# Sequential mutation of a minibinder against a Bacillus DUF2507 domain-containing protein

The target was a DUF2507 domain-containing protein from Bacillus. Every structure, contact and binding effect described here was inferred by computation; none was measured.

Target sequence: MQRKRGIFVKTEKTLLLDELTVSAFAVELLRHDLLDEILGKEKDFILYCAGKRIADKYPLYSIEEMVQFFNSAGWGILQLEKEKNDELQFSLTGSLITFRLQQKATFQLEAGFLAAQIQRQKKLIAECHEQTNNRREKVTFTVRWDIKDSVENNL

Starting binder, the first baseline: NLDEAIRGLNAEELADYFATPEGRKHFDYLTAKNGNGLMRQAQLVRALRKAHGDAKLALDILERHQGYFEFNEASGMYTISFDTFLEILAEERQ

The predicted pose of the binder on its target:
């Protein structure tokens, strides 16, 4: 069986999880209420780094795979809006995103995840800046990199 | 040249080097293209990689100090000052 590039390939374990559902309340109890309680003032920094670690566990090699992962993980509808020589801009929307924006939730986990995935794909040090917009009910992620900074050639 | 001045320095030696006037000039060289005297994450990694010869260590150091970087609205990039760069190097001495 030949692996297709650009498609998030699910393992047997993750396919079994697709047959199970939990309420958004159950997810937000852990993601919002619990994490706010235990992470405190360093929450944004810790979540950004955790997002990078999740990206290492689930390495993705295309924007299409990233979109599919967001959908599978319940993280929302990710869409590439703009591409420049040193920048990608994504939007994140969905009913859960609208709810989380009203709760003033952080999206640093997603930002760190995107930074690490784009860093892997571009082979350059990448960073991601999040901007929330309650009126437009979306989050904008701006992923930027320095063209001369290759991770694999940094010696 | 500047790259050879830091090659092979341990954490203590690297911190001591950048705390000198020569180290400040080296920082200015590393950040010259930014036009604002501030260091980007990629430039920190590059300096550490050249000093230690270890890309993984350089990335680990960046990750440990991710919280020191602040978004610079004018450049649209996360940056640190020279003083913050020195603080990061000093913390890695331990």
């Amino acid at each position: 069986m030949q692996r297709k590039r650009g498609i998030f390939v699910k393992t047997e374990k993750t396919l079994l999880l697709d047959e199970l559902t939990v309420s958004a309340f159950a997810v937000e109890l852990l993601r919002h209420d619990l994490l706010d309680e235990i992470l405190g003032k360093e929450k944004d920094f810790i979540l950004y780094c955790a997002g990078k670690r999740i990206a290492d566990k689930y390495p993705l090699y295309s924007i299409e795979e990233m979109v599919q992962f967001f959908n599978s993980a319940g993280w929302g509808i990710l869409q590439l809006e703009k591409e420049k020589n040193d920048e990608l801009q994504f939007s994140l929307t969905g009913s859960l995103i609208t709810f989380r924006l009203q709760q003033k939730a952080t999206f640093q986990l997603e930002a760190g995840f995107l930074a690490a995935q784009i860093q892997r794909q571009k082979k350059l040090i990448a960073e991601c800046h999040e901007q929330t917009n309650n009126r437009r009910e979306k989050v904008t992620f701006t992923v930027r990199w320095d063209i001369k900074d290759s991770v694999e050639n940094n010696l | 040249n500047l790259d050879e001045a830091i090659r092979g320095l341990n954490a203590e030696e690297l911190a001591d080097y950048f705390a000198t006037p020569e180290g400040r000039k080296h920082f200015d060289y590393l950040t010259a293209k930014n036009g604002n005297g501030l260091m980007r994450q990629a430039q920190l990694v590059r300096a550490l990689r050249k000093a230690h010869g270890d890309a993984k260590l350089a990335l680990d150091i960046l990750e440990r100090h991710q919280g020191y970087f602040e978004f610079n609205e004018a450049s649209g990039m996360y940056t640190i000052s020279f003083d913050t760069f020195l603080e990061i190097l000093a913390e890695e001495r331990q």

## Y to L at position 78

The first candidate carried the mutation Y to L at position 78 of the binder, and by the model it was far less likely to bind than the baseline. Y78 sat in the binder's second strand, where its backbone hydrogen-bonded to the target's E127 and its side chain lay against E127 and H129, with a further hydrogen bond to H129. L78 was not placed with confidence. Leucine has neither ring nor hydroxyl, so it could not replace the side-chain bond to H129, though that loss may not account for so large a drop. Y78 was kept.

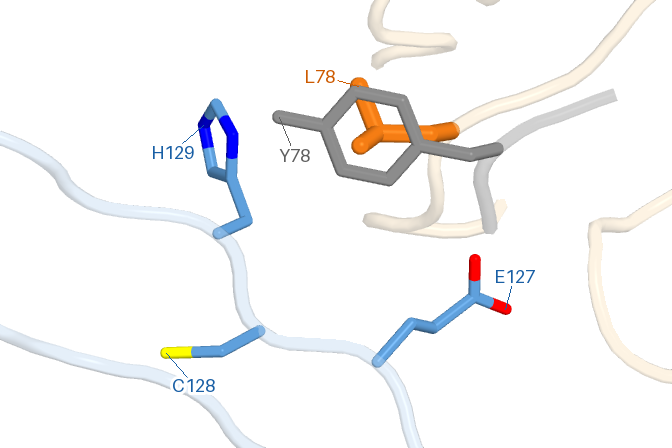
Y to L at position 78 of the binder, with the old side chain in gray, the new one in orange and the target's E127, C128 and H129 in blue. Throughout, dashed lines are the polar contacts of just the one model drawn; the description keeps to bonds found in a majority of the models.

## A to Q at position 42 and G to V at position 67

This candidate combined A to Q at position 42 with G to V at position 67. It was inferior to the baseline by the score, and by a wide margin. On the binder's fourth helix, A42 had rested against the target's I125; on the fifth, G67 only grazed the target's F45. Neither replacement was positioned reliably. Both new side chains are larger, so crowding is a possible reason, but the pair cannot be separated. Neither mutation was retained.

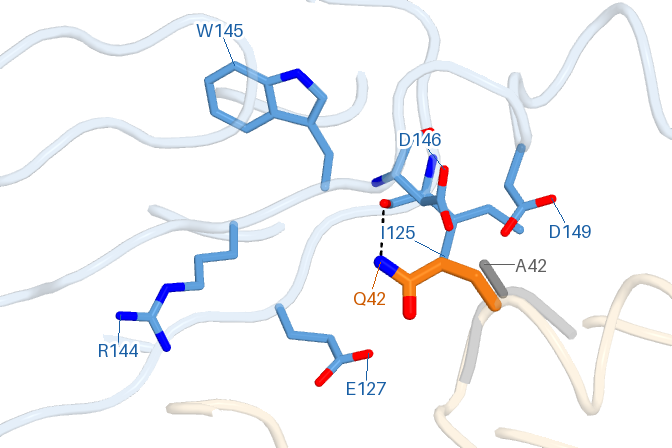
A to Q at position 42 of the binder, near the target's I125, D146 and D149.

## G to D at position 67

Here G67 was changed alone, to D, and the candidate was predicted to bind more weakly than the baseline. The aspartate made fuller contact with the target's F45 than glycine had, and the binder's K33 gained a salt bridge with the target's D146. Added contacts therefore did not bring a better prediction. One possible reason is that a charged side chain is a poor partner for the aromatic face of F45. The baseline kept its glycine.

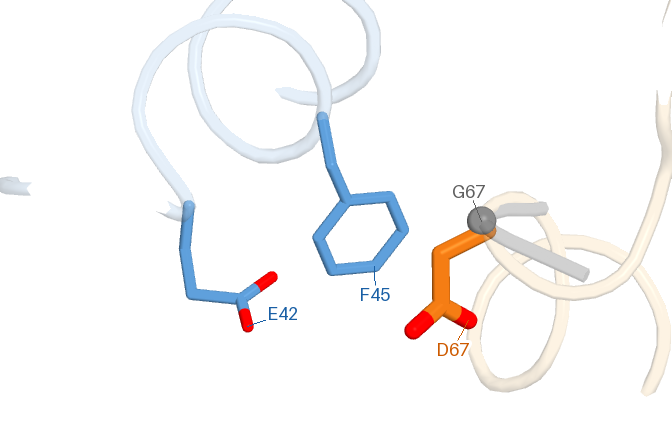
G to D at position 67 of the binder, beside the target's E42 and F45.

## E to D at position 63

With E to D at position 63, predicted affinity was higher than the baseline's. E63, on the binder's fifth helix, had formed a salt bridge with the target's R53; D63 formed one with the neighboring K52 instead. Both acids suit this basic patch of the target. Aspartate is the shorter, which may explain the change of partner, but exchanging one salt bridge for another does not clearly explain the gain. D63 was carried forward into the new baseline.

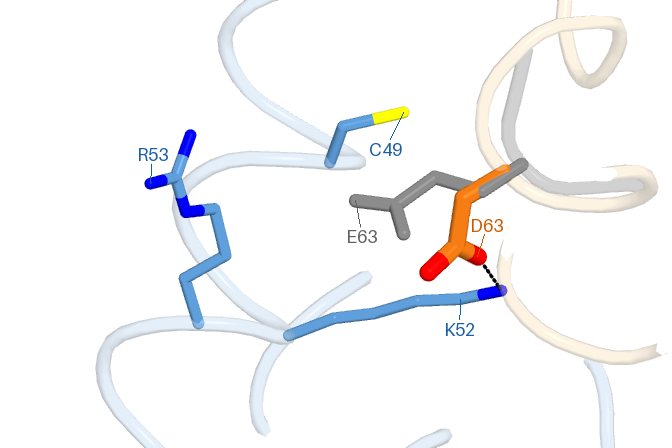
E to D at position 63 of the binder, with the target's C49, K52 and R53.

## R to M at position 40 and Y to M at position 78

Two methionines were introduced together, R to M at position 40 and Y to M at position 78, and the candidate was much less likely to bind than the baseline, by the model. R40, in a loop of the binder, had paired with the target's acidic D146, while Y78 had its strand and side-chain contacts with E127 and H129. Neither methionine settled into a dependable position. Methionine is uncharged and has no hydroxyl, so it could restore neither the salt bridge nor the side-chain hydrogen bond. The separate contributions remain unknown, and both original residues stayed.

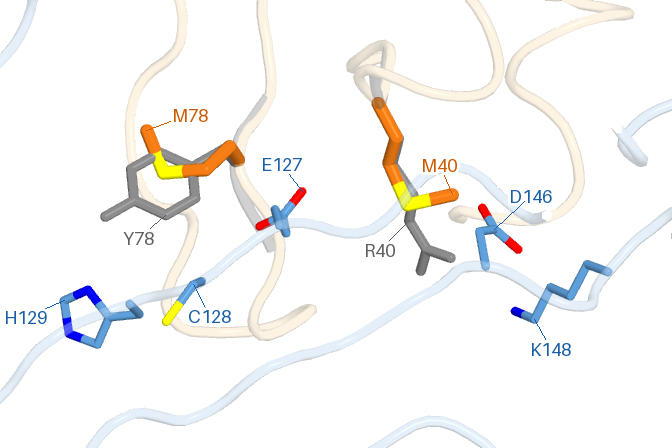
Y to M at position 78 and R to M at position 40 of the binder, laid onto the earlier pose, with the target's E127, H129 and D146.

## Q to L at position 41 and V to L at position 45

This candidate placed leucine at two positions on the binder's fourth helix: Q to L at 41 and V to L at 45. By the score it was far inferior to the baseline. Q41 had made only slight contact with the target's I125, A126 and E127, whereas V45 had packed against I125. The model gave no trustworthy placement for either leucine. Leucine is bulkier than valine and, unlike glutamine, nonpolar; either difference might have mattered, but the contacts do not decide between them. The baseline was unchanged.

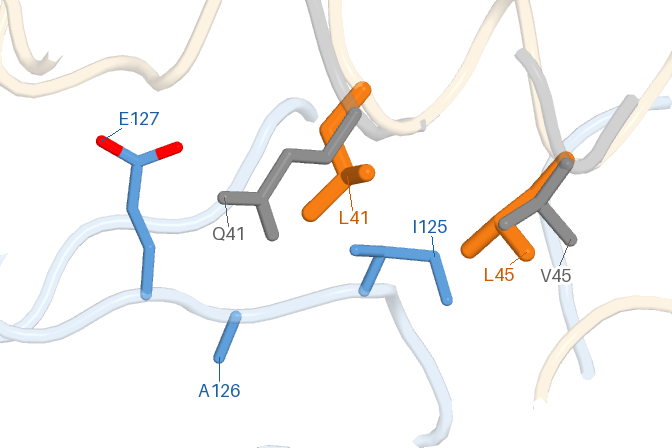
Q to L at position 41 and V to L at position 45 of the binder, laid onto the earlier pose, with the target's I125, A126 and E127.

## S to G at position 75 and Y to F at position 78

S to G at position 75 and Y to F at position 78 were tried together, and the candidate was about as likely to bind as the baseline, by the model. In the loop before the strand, S75 had scarcely met the target's R144; G75 formed a backbone hydrogen bond to it. F78 kept the backbone bond to the target's E127 and the packing against E127 and H129, losing only the side-chain hydrogen bond to H129. The retained ring may have softened that loss, or the new bond at position 75 may have offset it. With no clear gain, neither mutation was adopted.

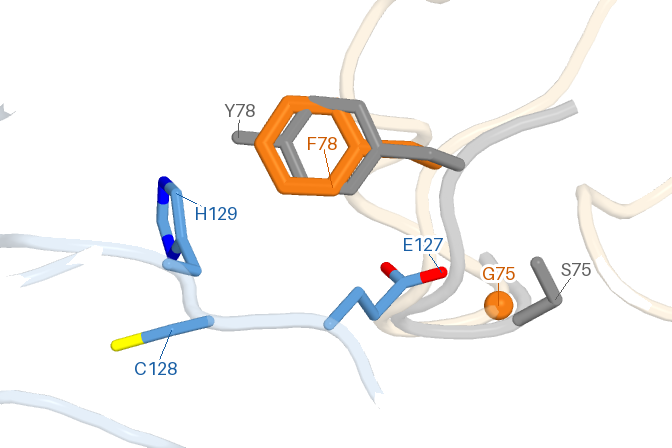
Y to F at position 78 and S to G at position 75 of the binder, with the target's E127, C128 and H129.

## V to F at position 45 and D to W at position 63

The next pair was V to F at position 45 and D to W at position 63. The candidate was predicted to bind far more weakly than the baseline. V45 had packed against the target's I125, and D63 had held its salt bridge with the target's K52. Neither aromatic replacement was placed with any certainty. Tryptophan carries no charge and could not renew the salt bridge, which may be part of the reason; the effect of the larger side chain at position 45 cannot be isolated. V45 and D63 remained.

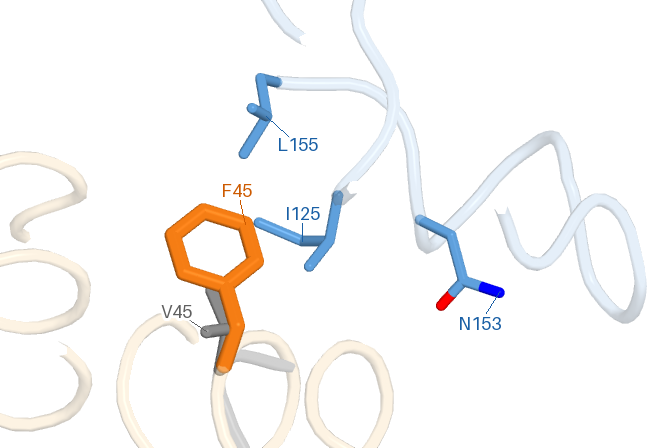
V to F at position 45 of the binder, laid onto the earlier pose, near the target's I125, N153 and L155.

## Q to E at position 66

A single mutation, Q to E at position 66, left predicted affinity far lower than the baseline's. Q66, on the binder's fifth helix, had packed against the target's Y48 and C49 and hydrogen-bonded to K52. E66 had no pose the model could support. The result is not explained by the contacts, since a negative glutamate might have been expected to suit the positive K52. The neutral amide was kept.

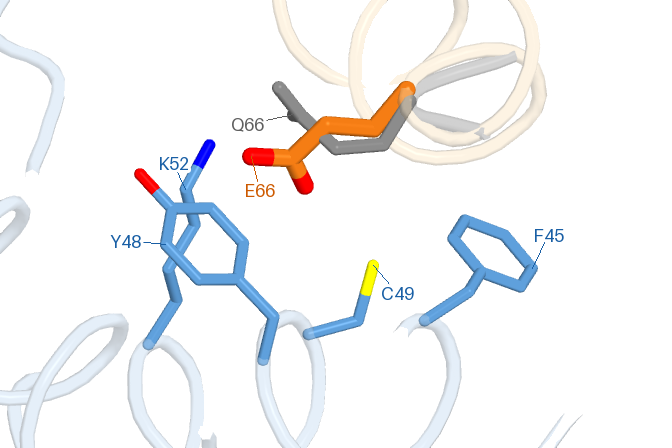
Q to E at position 66 of the binder, laid onto the earlier pose, with the target's F45, Y48, C49 and K52.

## A to F at position 42 and K to N at position 50

A to F at position 42 was paired with K to N at position 50, both on the binder's fourth helix. The candidate was far less likely to bind than the baseline, by the model. A42 had packed against the target's I125, and K50 had formed a salt bridge with the target's E152. Both new residues were left without a reliable placement. Asparagine is uncharged and could not keep the salt bridge, while phenylalanine is much larger than alanine; either could have contributed. Both were set aside.

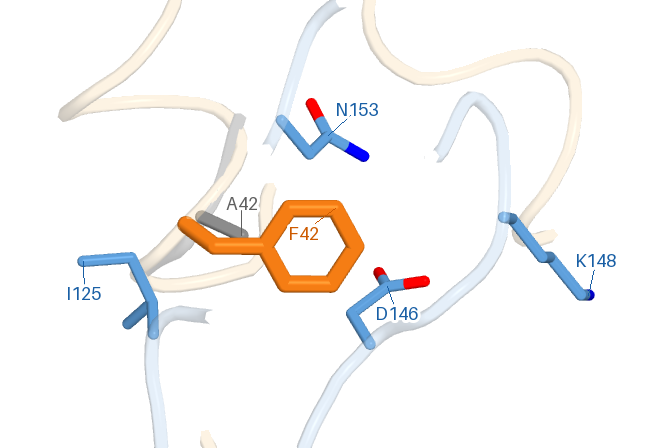
A to F at position 42 of the binder, laid onto the earlier pose, with the target's I125, D146, K148 and N153.

## S to N at position 75 and M to I at position 77

This candidate joined S to N at position 75 with M to I at position 77, and by the score it was greatly inferior to the baseline. S75 had come only marginally near the target's R144. M77, in the binder's second strand, had packed against the target's E127 and R144. Neither new side chain could be located confidently. Isoleucine is nonpolar like methionine, so polarity does not explain the result at position 77, and the contacts offer no firmer reason. S75 and M77 stayed in place.

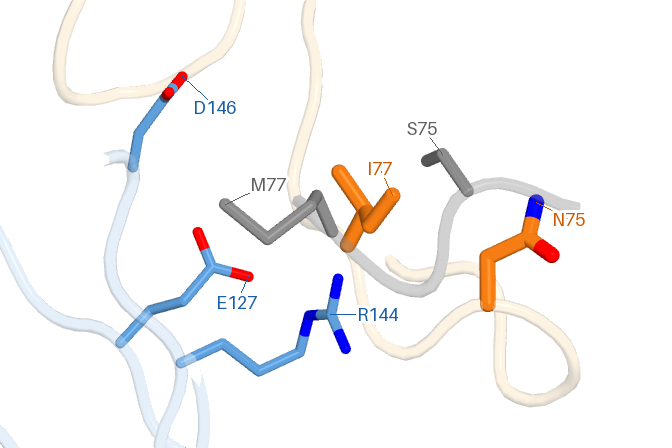
M to I at position 77 and S to N at position 75 of the binder, laid onto the earlier pose, with the target's E127, R144 and D146.

## A to S at position 42 and M to R at position 77

With A to S at position 42 and M to R at position 77, the candidate was predicted to bind more tightly than the baseline. S42 kept the packing against the target's I125 and added contact with D146, including a hydrogen bond. R77 formed salt bridges with the target's D86 and D146, packed against R144 and hydrogen-bonded to the backbone of W145, although its charge also lay near the like charge of R144. Polar and positive groups probably suited the acidic D146, but credit cannot be divided between the two. Both mutations entered the new baseline.

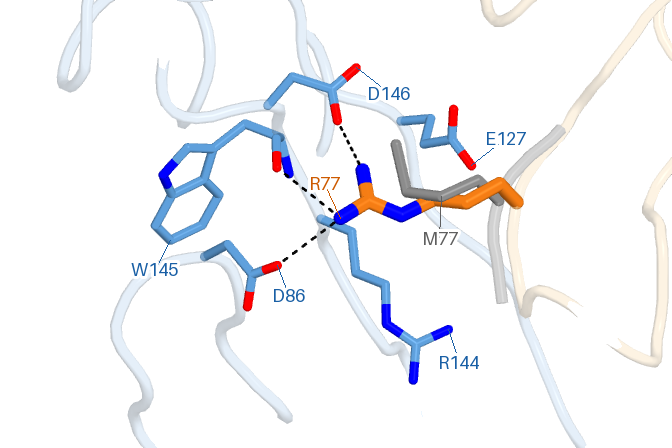
M to R at position 77 of the binder, with the target's D86, E127, R144, W145 and D146.

## R to T at position 40 and S to L at position 42

R to T at position 40 and S to L at position 42 were introduced together, and predicted affinity was much lower than the baseline's. R40 had formed a salt bridge with the target's D146, and S42 had hydrogen-bonded to the same residue while packing against I125. The positions of T40 and L42 were both uncertain. Threonine lacks the positive charge and leucine has no polar group, so together they probably gave up favorable partners for D146. The baseline kept R40 and S42.

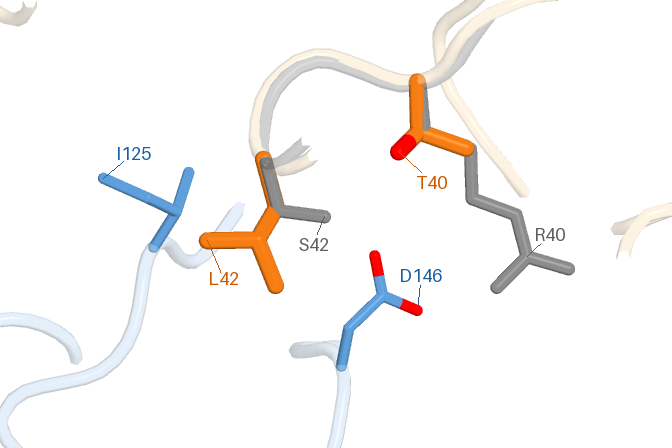
S to L at position 42 and R to T at position 40 of the binder, laid onto the earlier pose, with the target's I125 and D146.

## R to K at position 77

Position 77 was then changed alone, from R to K, and the candidate was far inferior to the baseline by the score. R77 had salt bridges with the target's D86 and D146, packing against R144 and a hydrogen bond to the backbone of W145. K77 had no well-supported position. Lysine retains the positive charge, so charge by itself was evidently not enough; arginine's larger group, with more capacity for hydrogen bonds, may have been needed. R77 was retained.

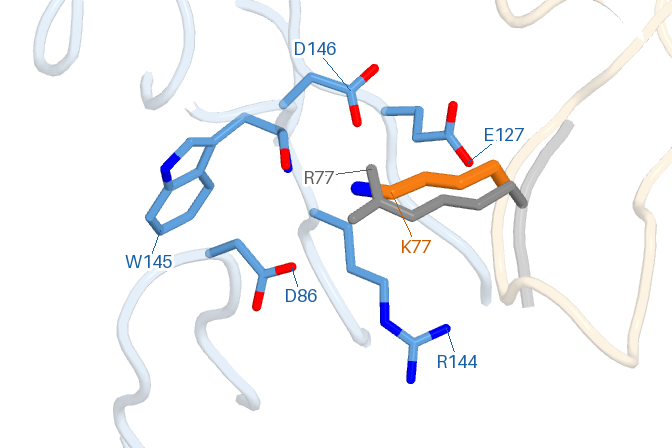
R to K at position 77 of the binder, laid onto the earlier pose, with the target's D86, E127, R144, W145 and D146.

## Q to R at position 41 and R to T at position 77

This candidate carried Q to R at position 41 and R to T at position 77. By the model, it was much less likely to bind than the baseline. Q41 had made slight contact with the target's I125, A126 and E127, while R77 had its salt bridges to D86 and D146. Neither replacement was modelled with confidence. Threonine is short and uncharged, so it could not take over those salt bridges, a likely part of the loss; the share due to R41 is unknown. Neither mutation was kept.

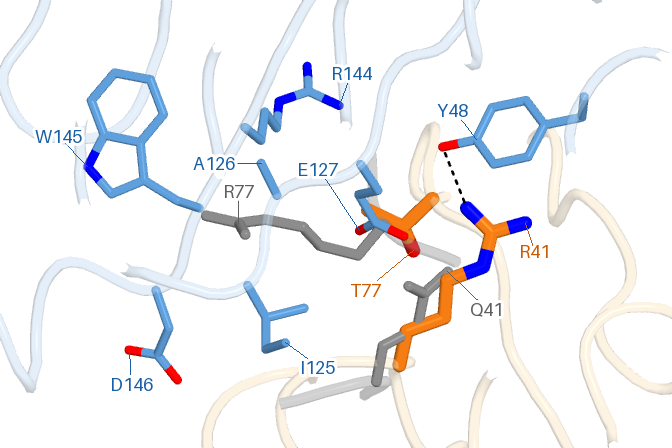
R to T at position 77 and Q to R at position 41 of the binder, with the target's I125, E127, R144 and D146 among the residues drawn.

## K to M at position 33 and R to Y at position 49

K to M at position 33 and R to Y at position 49 were combined, and the candidate was predicted to bind far more weakly than the baseline. K33, on the binder's third helix, had only skirted the target's D146, and R49, on the fourth, had no steady contact with the target in this baseline. The new residues had no dependable placement either. Both mutations removed a positive charge, but with so little contact to lose, the size of the drop is unexplained. K33 and R49 stayed.

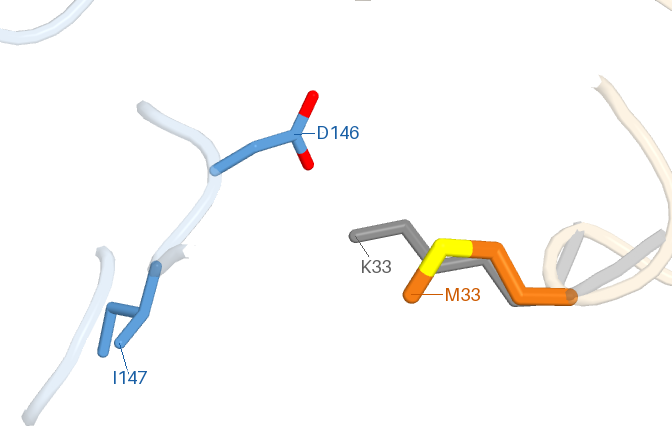
K to M at position 33 of the binder, laid onto the earlier pose, with the target's D146 and I147.

## G to K at position 76 and Y to L at position 78

The mutations G to K at position 76 and Y to L at position 78 were made together in the binder's second strand, and the candidate was superior to the baseline by the score. K76 kept the backbone hydrogen bond to the target's R144. L78 kept the backbone bond to E127 and packed against it, but gave up both contacts with H129. Nearby, R77 gained packing and a salt bridge with E127, while losing its salt bridge with D86, its bond to the W145 backbone and its close approach to R144's charge. The new pairing with E127 may have helped, but the two mutations cannot be credited separately. Both were carried forward.

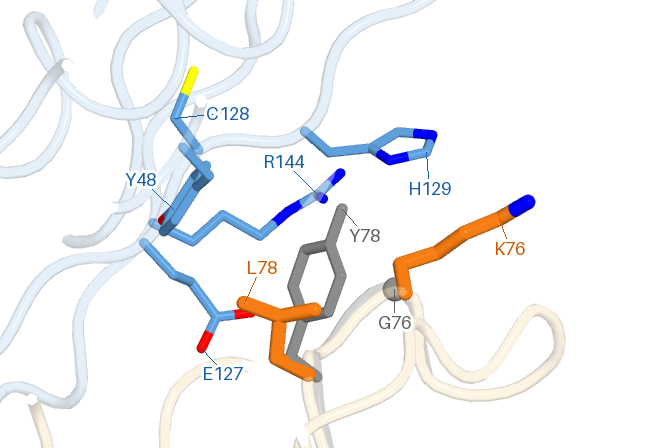
Y to L at position 78 and G to K at position 76 of the binder, with the target's E127, H129 and R144 among the residues drawn.

## R to K at position 46 and D to P at position 63

R to K at position 46 was joined by D to P at position 63, and the candidate was far less likely to bind than the baseline, by the model. R46 had barely approached the target's D149, while D63 had formed salt bridges with both K52 and R53. Neither new residue was confidently placed. Proline has no charge to offer those basic residues and tends to disrupt helices, so it may have been the more harmful change, though the pair does not prove it. Both were rejected.

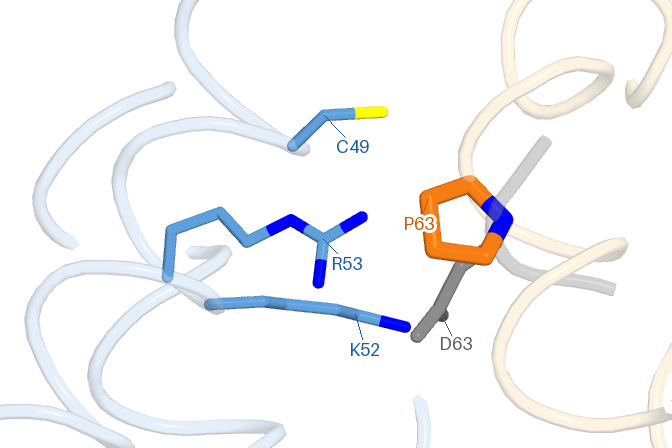
D to P at position 63 of the binder, with the target's C49, K52 and R53.

## The final design

The best design was therefore the baseline carrying S42, D63, K76, R77 and L78. It was far superior to the starting binder by the score, and its interface was modelled with confidence.

Final binder sequence: NLDEAIRGLNAEELADYFATPEGRKHFDYLTAKNGNGLMRQSQLVRALRKAHGDAKLALDILDRHQGYFEFNEASKRLTISFDTFLEILAEERQ

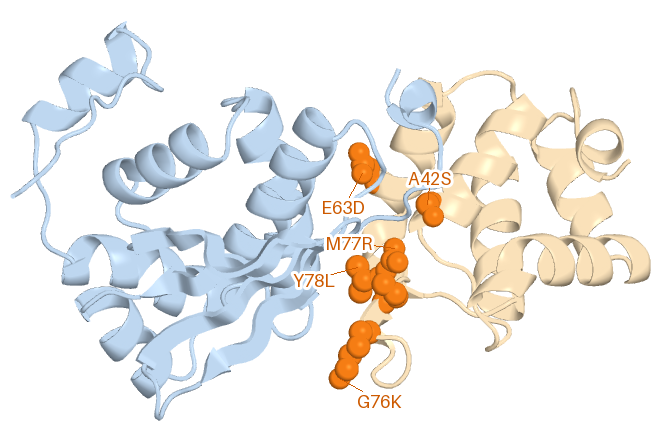
The whole final complex, with the target in pale blue, the binder in pale orange and the side chains that differ from the start as orange spheres.

## What this target wants from a binder

The predictions favored an acid at position 63, facing the target's basic K52 and R53. Aspartate was preferred to glutamate there, while uncharged tryptophan and proline appeared only in poorly ranked pairs. At position 66, a neutral glutamine beside Y48, C49 and K52 was clearly favored over glutamate.

Around the target's acidic D146, the predictions favored R40 and a small side chain at position 42. Serine at 42 arrived in a successful pair, whereas glutamine, phenylalanine and leucine each appeared in poorly ranked ones. Arginine was strongly preferred to lysine at position 77, so matching the charge alone is not a safe substitution. V45, against I125, is best left alone, since larger leucine and phenylalanine both came in unfavorable pairs.

The strand at positions 76 to 78 should keep its backbone bonds to R144 and E127. Position 78 depended on context: leucine ranked far lower in the starting binder, yet belonged to a favored pair once the surrounding residues had changed. Glycine is the safer choice at position 67, where aspartate alone was unfavorable.